Client: How does a small helical binder grip a site where acidic side chains, basic side chains and exposed backbone surround a little hydrophobic surface? My target is a LytTR family transcriptional regulator from Parabacteroides, possibly just one domain of it.

The target sequence is: MEILILKENSFVCSHKGGLVTFSYEDLVSIECEKPLIRLRLNEMTISIKTTLCNIENHLDVFFVRVNRQVIVNMKYAIQIISNPKEDRIQLKNGLEYKISERKKRNVRLSFLQYV

My starting binder is: SLAEEARELYEGASPYQFLFQMMYRHPEEALRLLSEALRRYGSEEARRAYERIRRRIEAAREPSSAEIRSALRPLADRILEALARRLYEAIQAQ

The two are predicted to dock like this:
């Protein structure tokens, strides 16, 4: 699946001769797994060959990088779980991600700001 | 501190998201510091881009994310990169 058009609030993908559109606000998280990025929606996952920079420039302010591989939509965040070994962020669809140590403060500020 | 917040954000986000987050969280300070940096070091192109951003969002004490996005999205990646670097350097120099 490839991105054909990045619009203001949505993007259009092609697959097998058809077209499909997705709204940015329906993205729960974005996972970088080079050379692909994995787009997590509420009940489906889409793998697209693109760069994170290409899609990131269209994301709203509440999309926040939580580690080297993952961007989270804070509108879907429900809690930050802190323990001595690591911090994690839990999302409404059941997904959880580690919060890297150097991103910990920004993620906490973003959670307070955008949730 | 603002310097620590900016460092964590600048290292881990695109120039677009860095500018977006800083202008959303700290609109008055981000605009002031960027204005000062561009007067000293900015290209004419960067200054014109800043003026378009300022006109769209300066009147609001807390500009909406939609207003900031509208101001930043039309800018070329190289302009966003230049603005982000100037703001980041200005924050670190305080």
């Amino acid at each position: 699946m490839e991105i054909l058009i990045l619009k203001e609030n949505s993007f259009v993908c092609s697959h097998k001769g058809g077209l499909v559109t997705f709204s940015y606000e329906d993205l729960v998280s974005i996972e970088c797994e080079k050379p692909l990025i994995r787009l997590r929606l509420n009940e489906m996952t889409i793998s697209i060959k693109t760069t994170l920079c290409n899609i990131e420039n269209h994301l709203d302010v509440f999309f926040v990088r939580v580690n080297r591989q993952v961007i989270v939509n804070m509108k879907y965040a429900i809690q930050i779980i802190s323990n001595p070994k690591e911090d994690r962020i839990q999302l409404k669809n059941g997904l959880e991600y580690k919060i890297s140590e150097r991103k910990k403060r920004n993620v906490r500020l973003s959670f307070l700001q955008y949730v | 501190s603002l310097a620590e917040e900016a460092r964590e954000l600048y290292e881990g986000a695109s120039p677009y998201q860095f500018l977006f987050q800083m202008m959303y969280r700290h609109p008055e300070e981000a605009l002031r510091l960027l204005s000062e940096a561009l007067r000293r070091y900015g290209s004419e192109e960067a200054r014109r881009a800043y003026e378009r951003i300022r006109r769209r969002i300066e009147a609001a004490r807390e500009p909406s994310s939609a207003e900031i996005r509208s101001a930043l999205r039309p800018l070329a990646d190289r302009i966003l990169e230049a603005l982000a670097r100037r703001l980041y350097e200005a924050i670190q120099a305080q």

Consultant: Polar groups that give up water need new partners, so both charge and reach matter. All structures and binding outcomes here are predictions, with no affinity measurements behind them. Each design is compared with the parent, the best one so far.

Client: Take R69E. In binder helix 5, Arg69 forms a salt bridge with target Asp60 and a hydrogen bond with Asn9.

Consultant: Predicted affinity is far lower, and no reliable pose emerges. Glutamate probably repels the aspartate that arginine attracted.

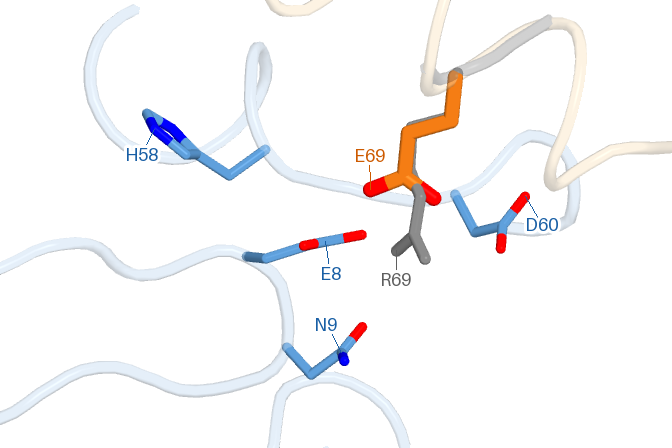
R69E overlaid on the parent's pose near target Asn9 and Asp60, with the old side chain gray, the new one orange and target residues blue. Throughout, dashed lines are the polar contacts of just the one model drawn; only those that persist from model to model count as bonds in the text.

Client: What about G12E+R25L? Binder Gly12 in helix 1 grazes target Arg65 and Lys103, while Arg25 in helix 2 hydrogen-bonds to target Asn106 and Ser110.

Consultant: The calculation strongly disfavors it and finds no convincing complex. Leucine cannot make those hydrogen bonds, and glutamate may crowd the glycine's space. Either could be responsible.

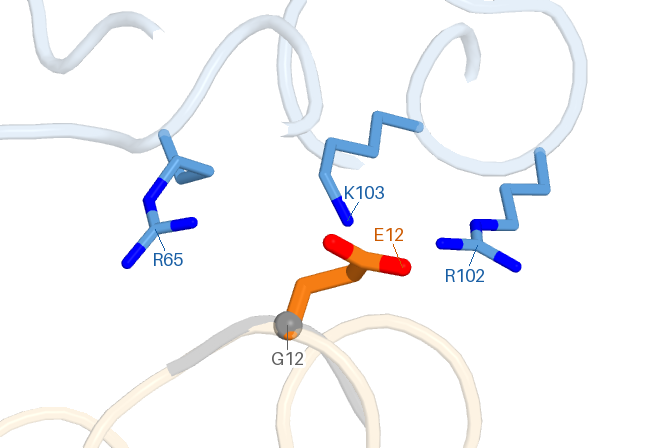
G12E overlaid on the parent's pose, by target Arg65, Arg102 and Lys103.

Client: And A46L? Binder Ala46, in helix 4, has no lasting target contact.

Consultant: Predicted affinity is essentially unchanged, so the parent stays. Leucine finds no partner on the target either.

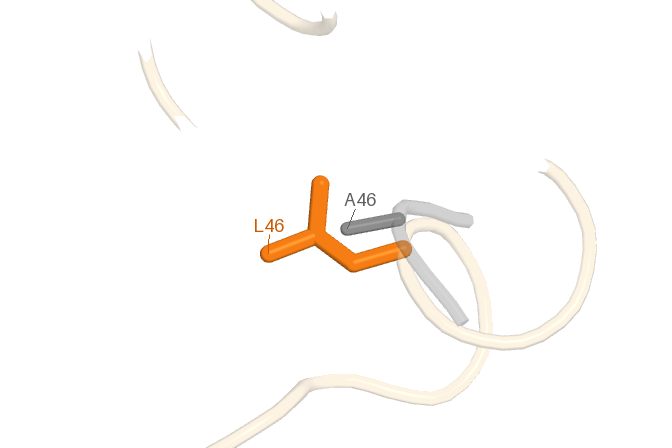
A46L, with no target residue near enough to draw.

Client: In helix 5, binder Arg73 lies against target Glu8 and His58 and hydrogen-bonds to that glutamate's backbone. What does R73M do?

Consultant: It is expected to be a much stronger binder and becomes the parent. Methionine keeps the packing without the hydrogen bond. Binder Tyr16, Gln17 and Arg69 gain bonds to the backbone of target Leu59, Phe63 and His58, respectively, although binder Glu11 loses its salt bridge to Arg102. A flexible, uncharged chain may be easier to bury here, letting its neighbors settle.

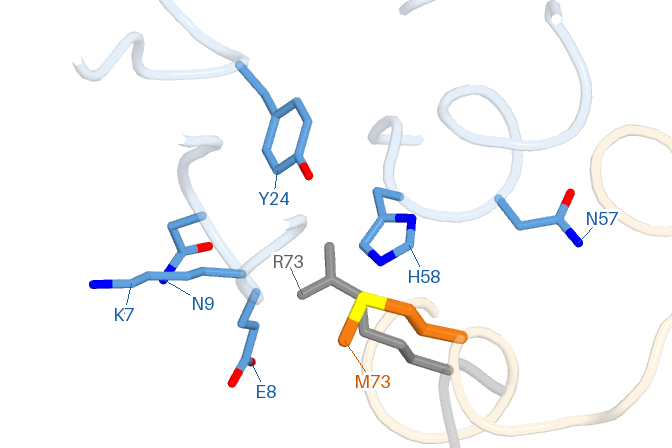
R73M beside target Glu8, Asn57 and His58.

Client: Consider F20L+D77I. Binder Phe20 in helix 2 covers target Asp60 and Val61, and Asp77 in helix 6 hydrogen-bonds to target Asn57.

Consultant: This design is predicted to bind worse. Leucine covers the same residues, but isoleucine only brushes Asn57, and binder Tyr16 loses its bond to that residue's backbone. Disruption around Asn57 is a plausible cause, though neither replacement is isolated.

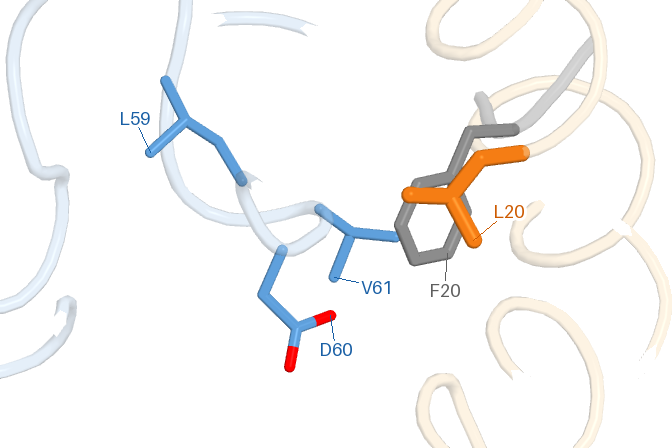
F20L against target Leu59, Asp60 and Val61.

Client: How does R25E+S65R fare? Binder Arg25 now bonds to target Asn106, Ser110 and Gln113. Ser65, in helix 5, bonds to target Asp60 and touches Val61.

Consultant: It is heavily disfavored by the calculation, with no dependable pose. Glutamate lacks arginine's hydrogen-bond donors, and an arginine may be too large for the serine's place, despite the acid nearby.

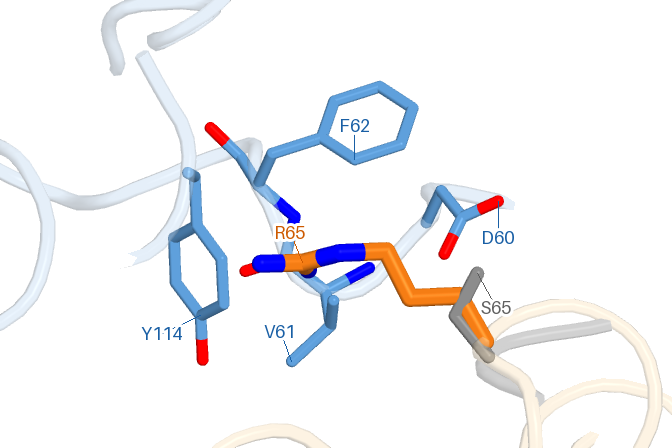
S65R overlaid on the parent's pose, near target Asp60, Val61 and Tyr114.

Client: What of S1L+E5D? The binder's terminal Ser1 skims target Arg105, and Glu5 in helix 1 rests on target Leu109.

Consultant: Expect a far weaker binder, without a trustworthy pose. Aspartate may be too short to cover Leu109, or losing serine may unsettle the start of the helix.

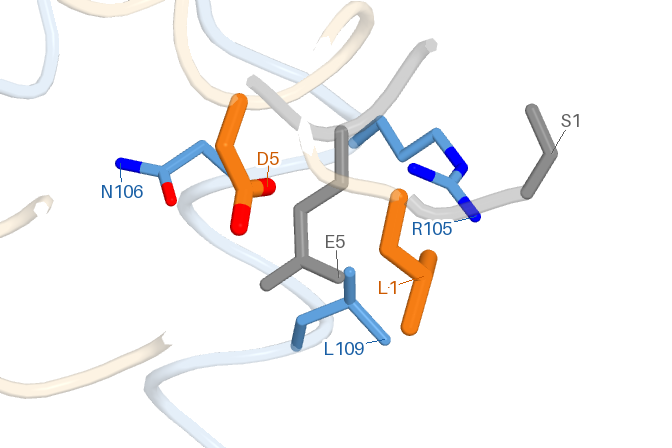
S1L+E5D near target Arg105, Asn106 and Leu109.

Client: Then Q21Y+R69Y? Binder Gln21, in helix 2, packs against target Val61 and Tyr114, bonding to the former's backbone and to the latter. Arg69 bonds to target Asn9 and the backbone of Glu8 and His58, and lies along Asp60.

Consultant: Predicted affinity drops sharply, and the placement becomes uncertain. Rigid rings probably cannot reproduce these two hydrogen-bond networks.

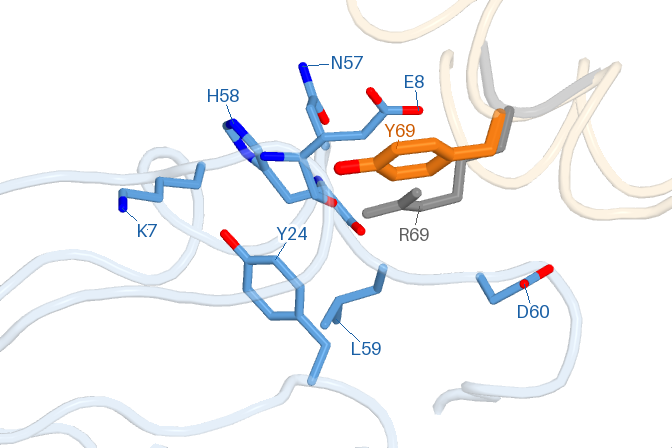
R69Y overlaid on the parent's pose, among target Glu8, His58 and Asp60.

Client: R25Y+L80R changes binder Arg25, with its bonds to target Asn106, Ser110 and Gln113, and Leu80 in helix 6, which just reaches Asn57. What happens?

Consultant: It is predicted to bind much worse, with no settled pose. A tyrosine hydroxyl is unlikely to serve all of arginine's partners, though L80R may contribute too.

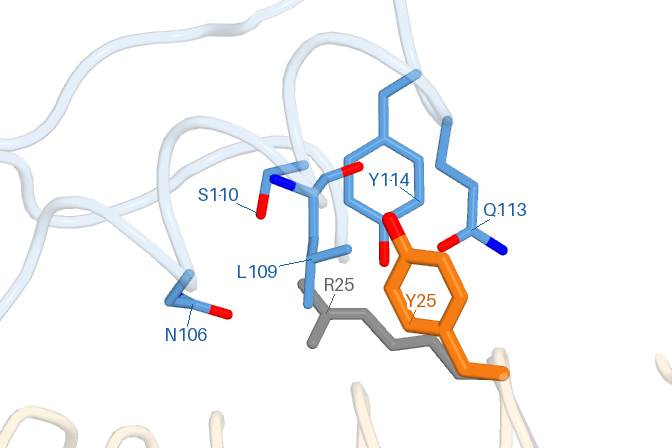
R25Y overlaid on the parent's pose, facing target Asn106, Ser110 and Gln113.

Client: How about F20A+R52E? Binder Phe20 sits on target Asp60 and Val61, while Arg52 in helix 4 makes no regular target contact.

Consultant: The calculation rates it about level with the parent, which stays. Alanine scarcely reaches Val61, Glu52 has no steady partner, and binder Arg69 gains packing against target His58 and Leu59. The ring thus seems dispensable, which casts more suspicion on D77I in the earlier pair.

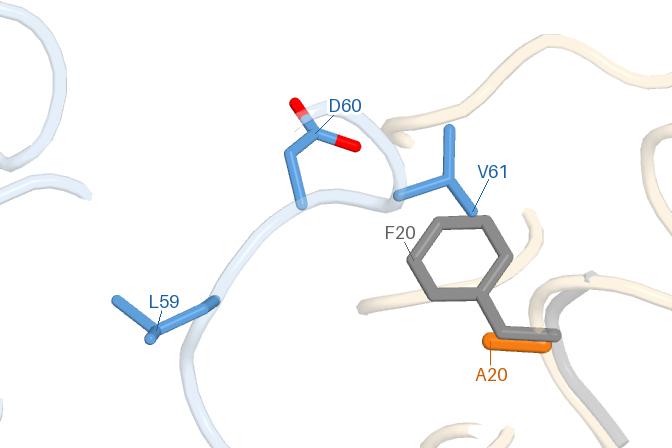
F20A beside target Leu59, Asp60 and Val61.

Client: And E4Y? Binder Glu4, in helix 1, only lightly contacts target Arg105.

Consultant: Predicted affinity is much lower, and no credible pose remains. So slight a contact hardly explains that, although attraction between opposite charges may matter at a distance.

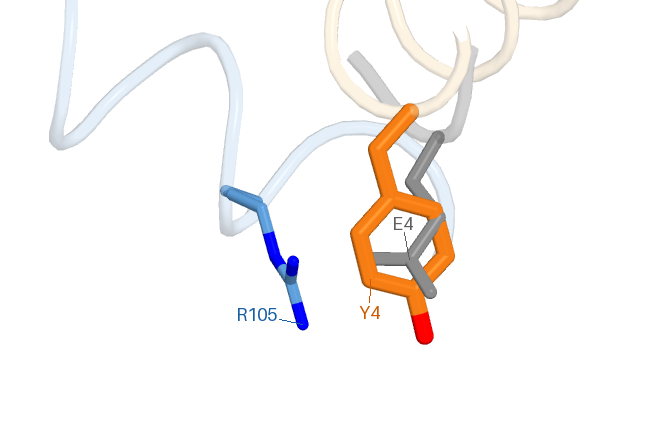
E4Y near target Arg105.

Client: What about S1T+R25Y? Binder Ser1 grazes target Arg105, and Arg25 holds Asn106, Ser110 and Gln113.

Consultant: This is expected to be a far weaker binder, with no clear placement. Every design replacing Arg25 fares badly, which points to its hydrogen bonds, but each also carries another replacement.

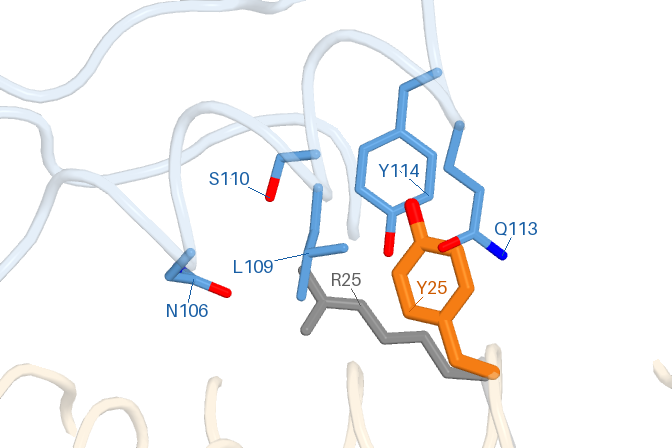
R25Y overlaid on the parent's pose, near target Asn106, Ser110 and Tyr114.

Client: Binder Tyr16, in helix 2, lies on target Glu56 and Asn57 and bonds to the backbone of Asn57 and Leu59. What does Y16A do?

Consultant: The calculation strongly disfavors it and cannot place it reliably. Alanine removes both ring and hydroxyl, so this tyrosine appears to be an anchor.

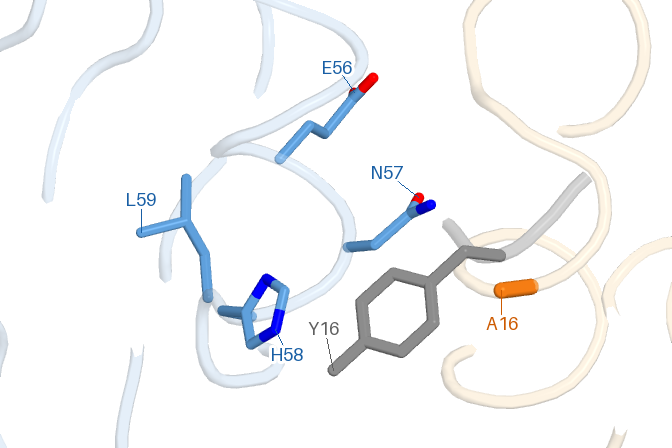
Y16A beside target Glu56, Asn57 and Leu59.

Client: Take E8D+P63A. The binder's own Glu8, in helix 1, leans on target Arg105. Its Pro63 sits in a loop with no persistent target contact.

Consultant: Predicted affinity is higher, making this the parent. Asp8 forms a salt bridge with Arg105, and binder Leu9 now packs against target Asn106. The shorter acid may position its charge better. Ala63 remains out of contact, but an indirect contribution is possible.

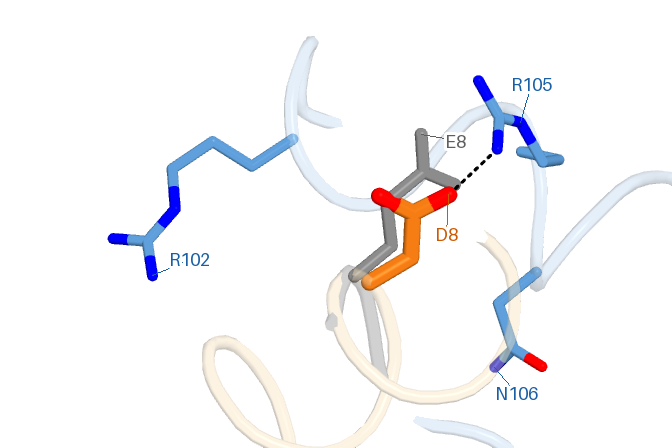
E8D near target Arg102, Arg105 and Asn106.

Client: And L9M+Y16F? Binder Leu9 in helix 1 has that Asn106 contact, and Tyr16 still packs on target Glu56 and Asn57 while bonding to the nearby backbone.

Consultant: It is predicted to bind worse. Methionine hardly meets Asn106, and phenylalanine keeps only the Asn57 packing. The missing hydroxyl probably matters, though the two effects cannot be separated.

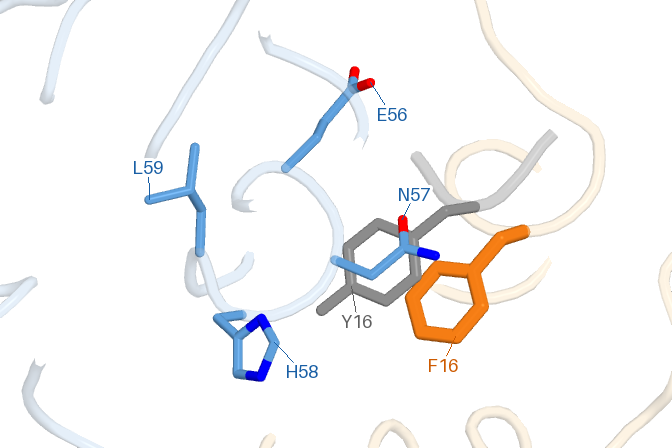
Y16F beside target Glu56, Asn57 and Leu59.

Client: What about Y24W+L80W? Binder Tyr24, in helix 2, rests against target Val61 and Tyr114, and Leu80 skims Asn57.

Consultant: The calculation disfavors it by a wide margin. Trp24 keeps the same partners and Trp80 packs against Asn57, but binder Tyr16 and Asp77 lose their hydrogen bonds to that asparagine. The added bulk may displace useful polar contacts.

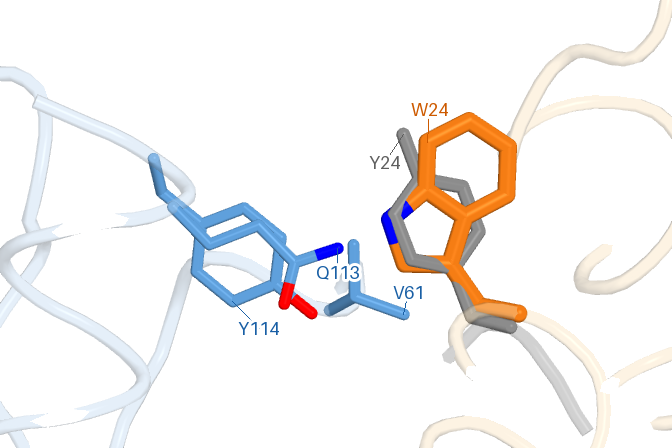
Y24W against target Val61, Gln113 and Tyr114.

Client: And Q17F+R69K? Binder Gln17, in helix 2, brushes target Glu56, Asp60, Val61 and Phe63. Arg69 bonds to target Glu8, Asn9 and His58 and lies along Asp60.

Consultant: A weaker binder is expected. Phe17 packs against Glu56 and Leu59. Lysine keeps the hydrogen bonds but rests on His58 instead of Asp60. It may be an imperfect stand-in for arginine, or the ring may suit its partly acidic surroundings poorly.

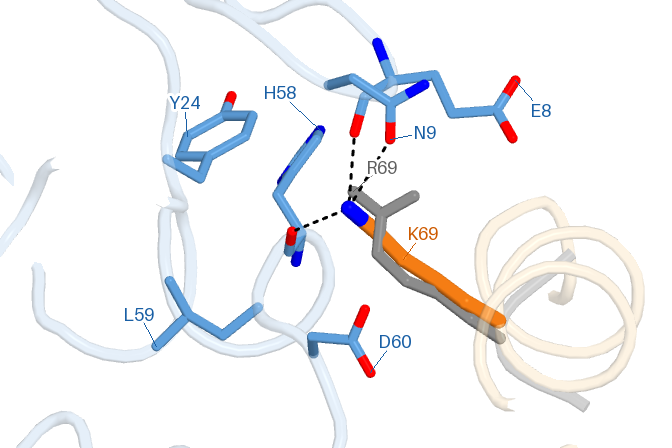
R69K among target Glu8, Asn9, His58 and Asp60.

Client: Which design is best overall?

Consultant: The one carrying R73M+E8D+P63A. It is predicted to bind far better than the start, and its interface is modelled with confidence.

Its sequence is: SLAEEARDLYEGASPYQFLFQMMYRHPEEALRLLSEALRRYGSEEARRAYERIRRRIEAAREASSAEIRSALMPLADRILEALARRLYEAIQAQ

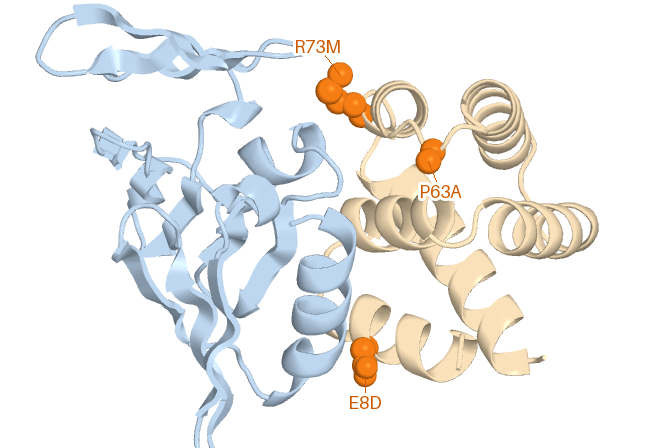
The final complex, with the target pale blue, the binder pale orange and side chains that differ from the start as orange spheres.

Client: So what does this target want from a binder?

Consultant: The predictions favor hydrogen-bond donors aimed at its exposed backbone: binder Tyr16 at target Asn57 and Leu59, and Arg69 at target Glu8 and His58, beside Asp60. Next to them, binder position 73 prefers methionine to arginine. Acids at binder positions 4 and 8 pair with target Arg105.

With less certainty, because the evidence comes from paired replacements, they favor keeping binder Arg25 for target Asn106, Ser110 and Gln113, and Gln21 and Tyr24 for target Val61 and Tyr114. The same goes for small residues at binder positions 12 and 65, and Asp77 for target Asn57. Binder positions 20, 46 and 52 look more tolerant.

The predictions argue against an acid facing target Asp60, against bulk that crowds Asn57, and against trading a well-connected polar side chain for a ring merely to cover more surface.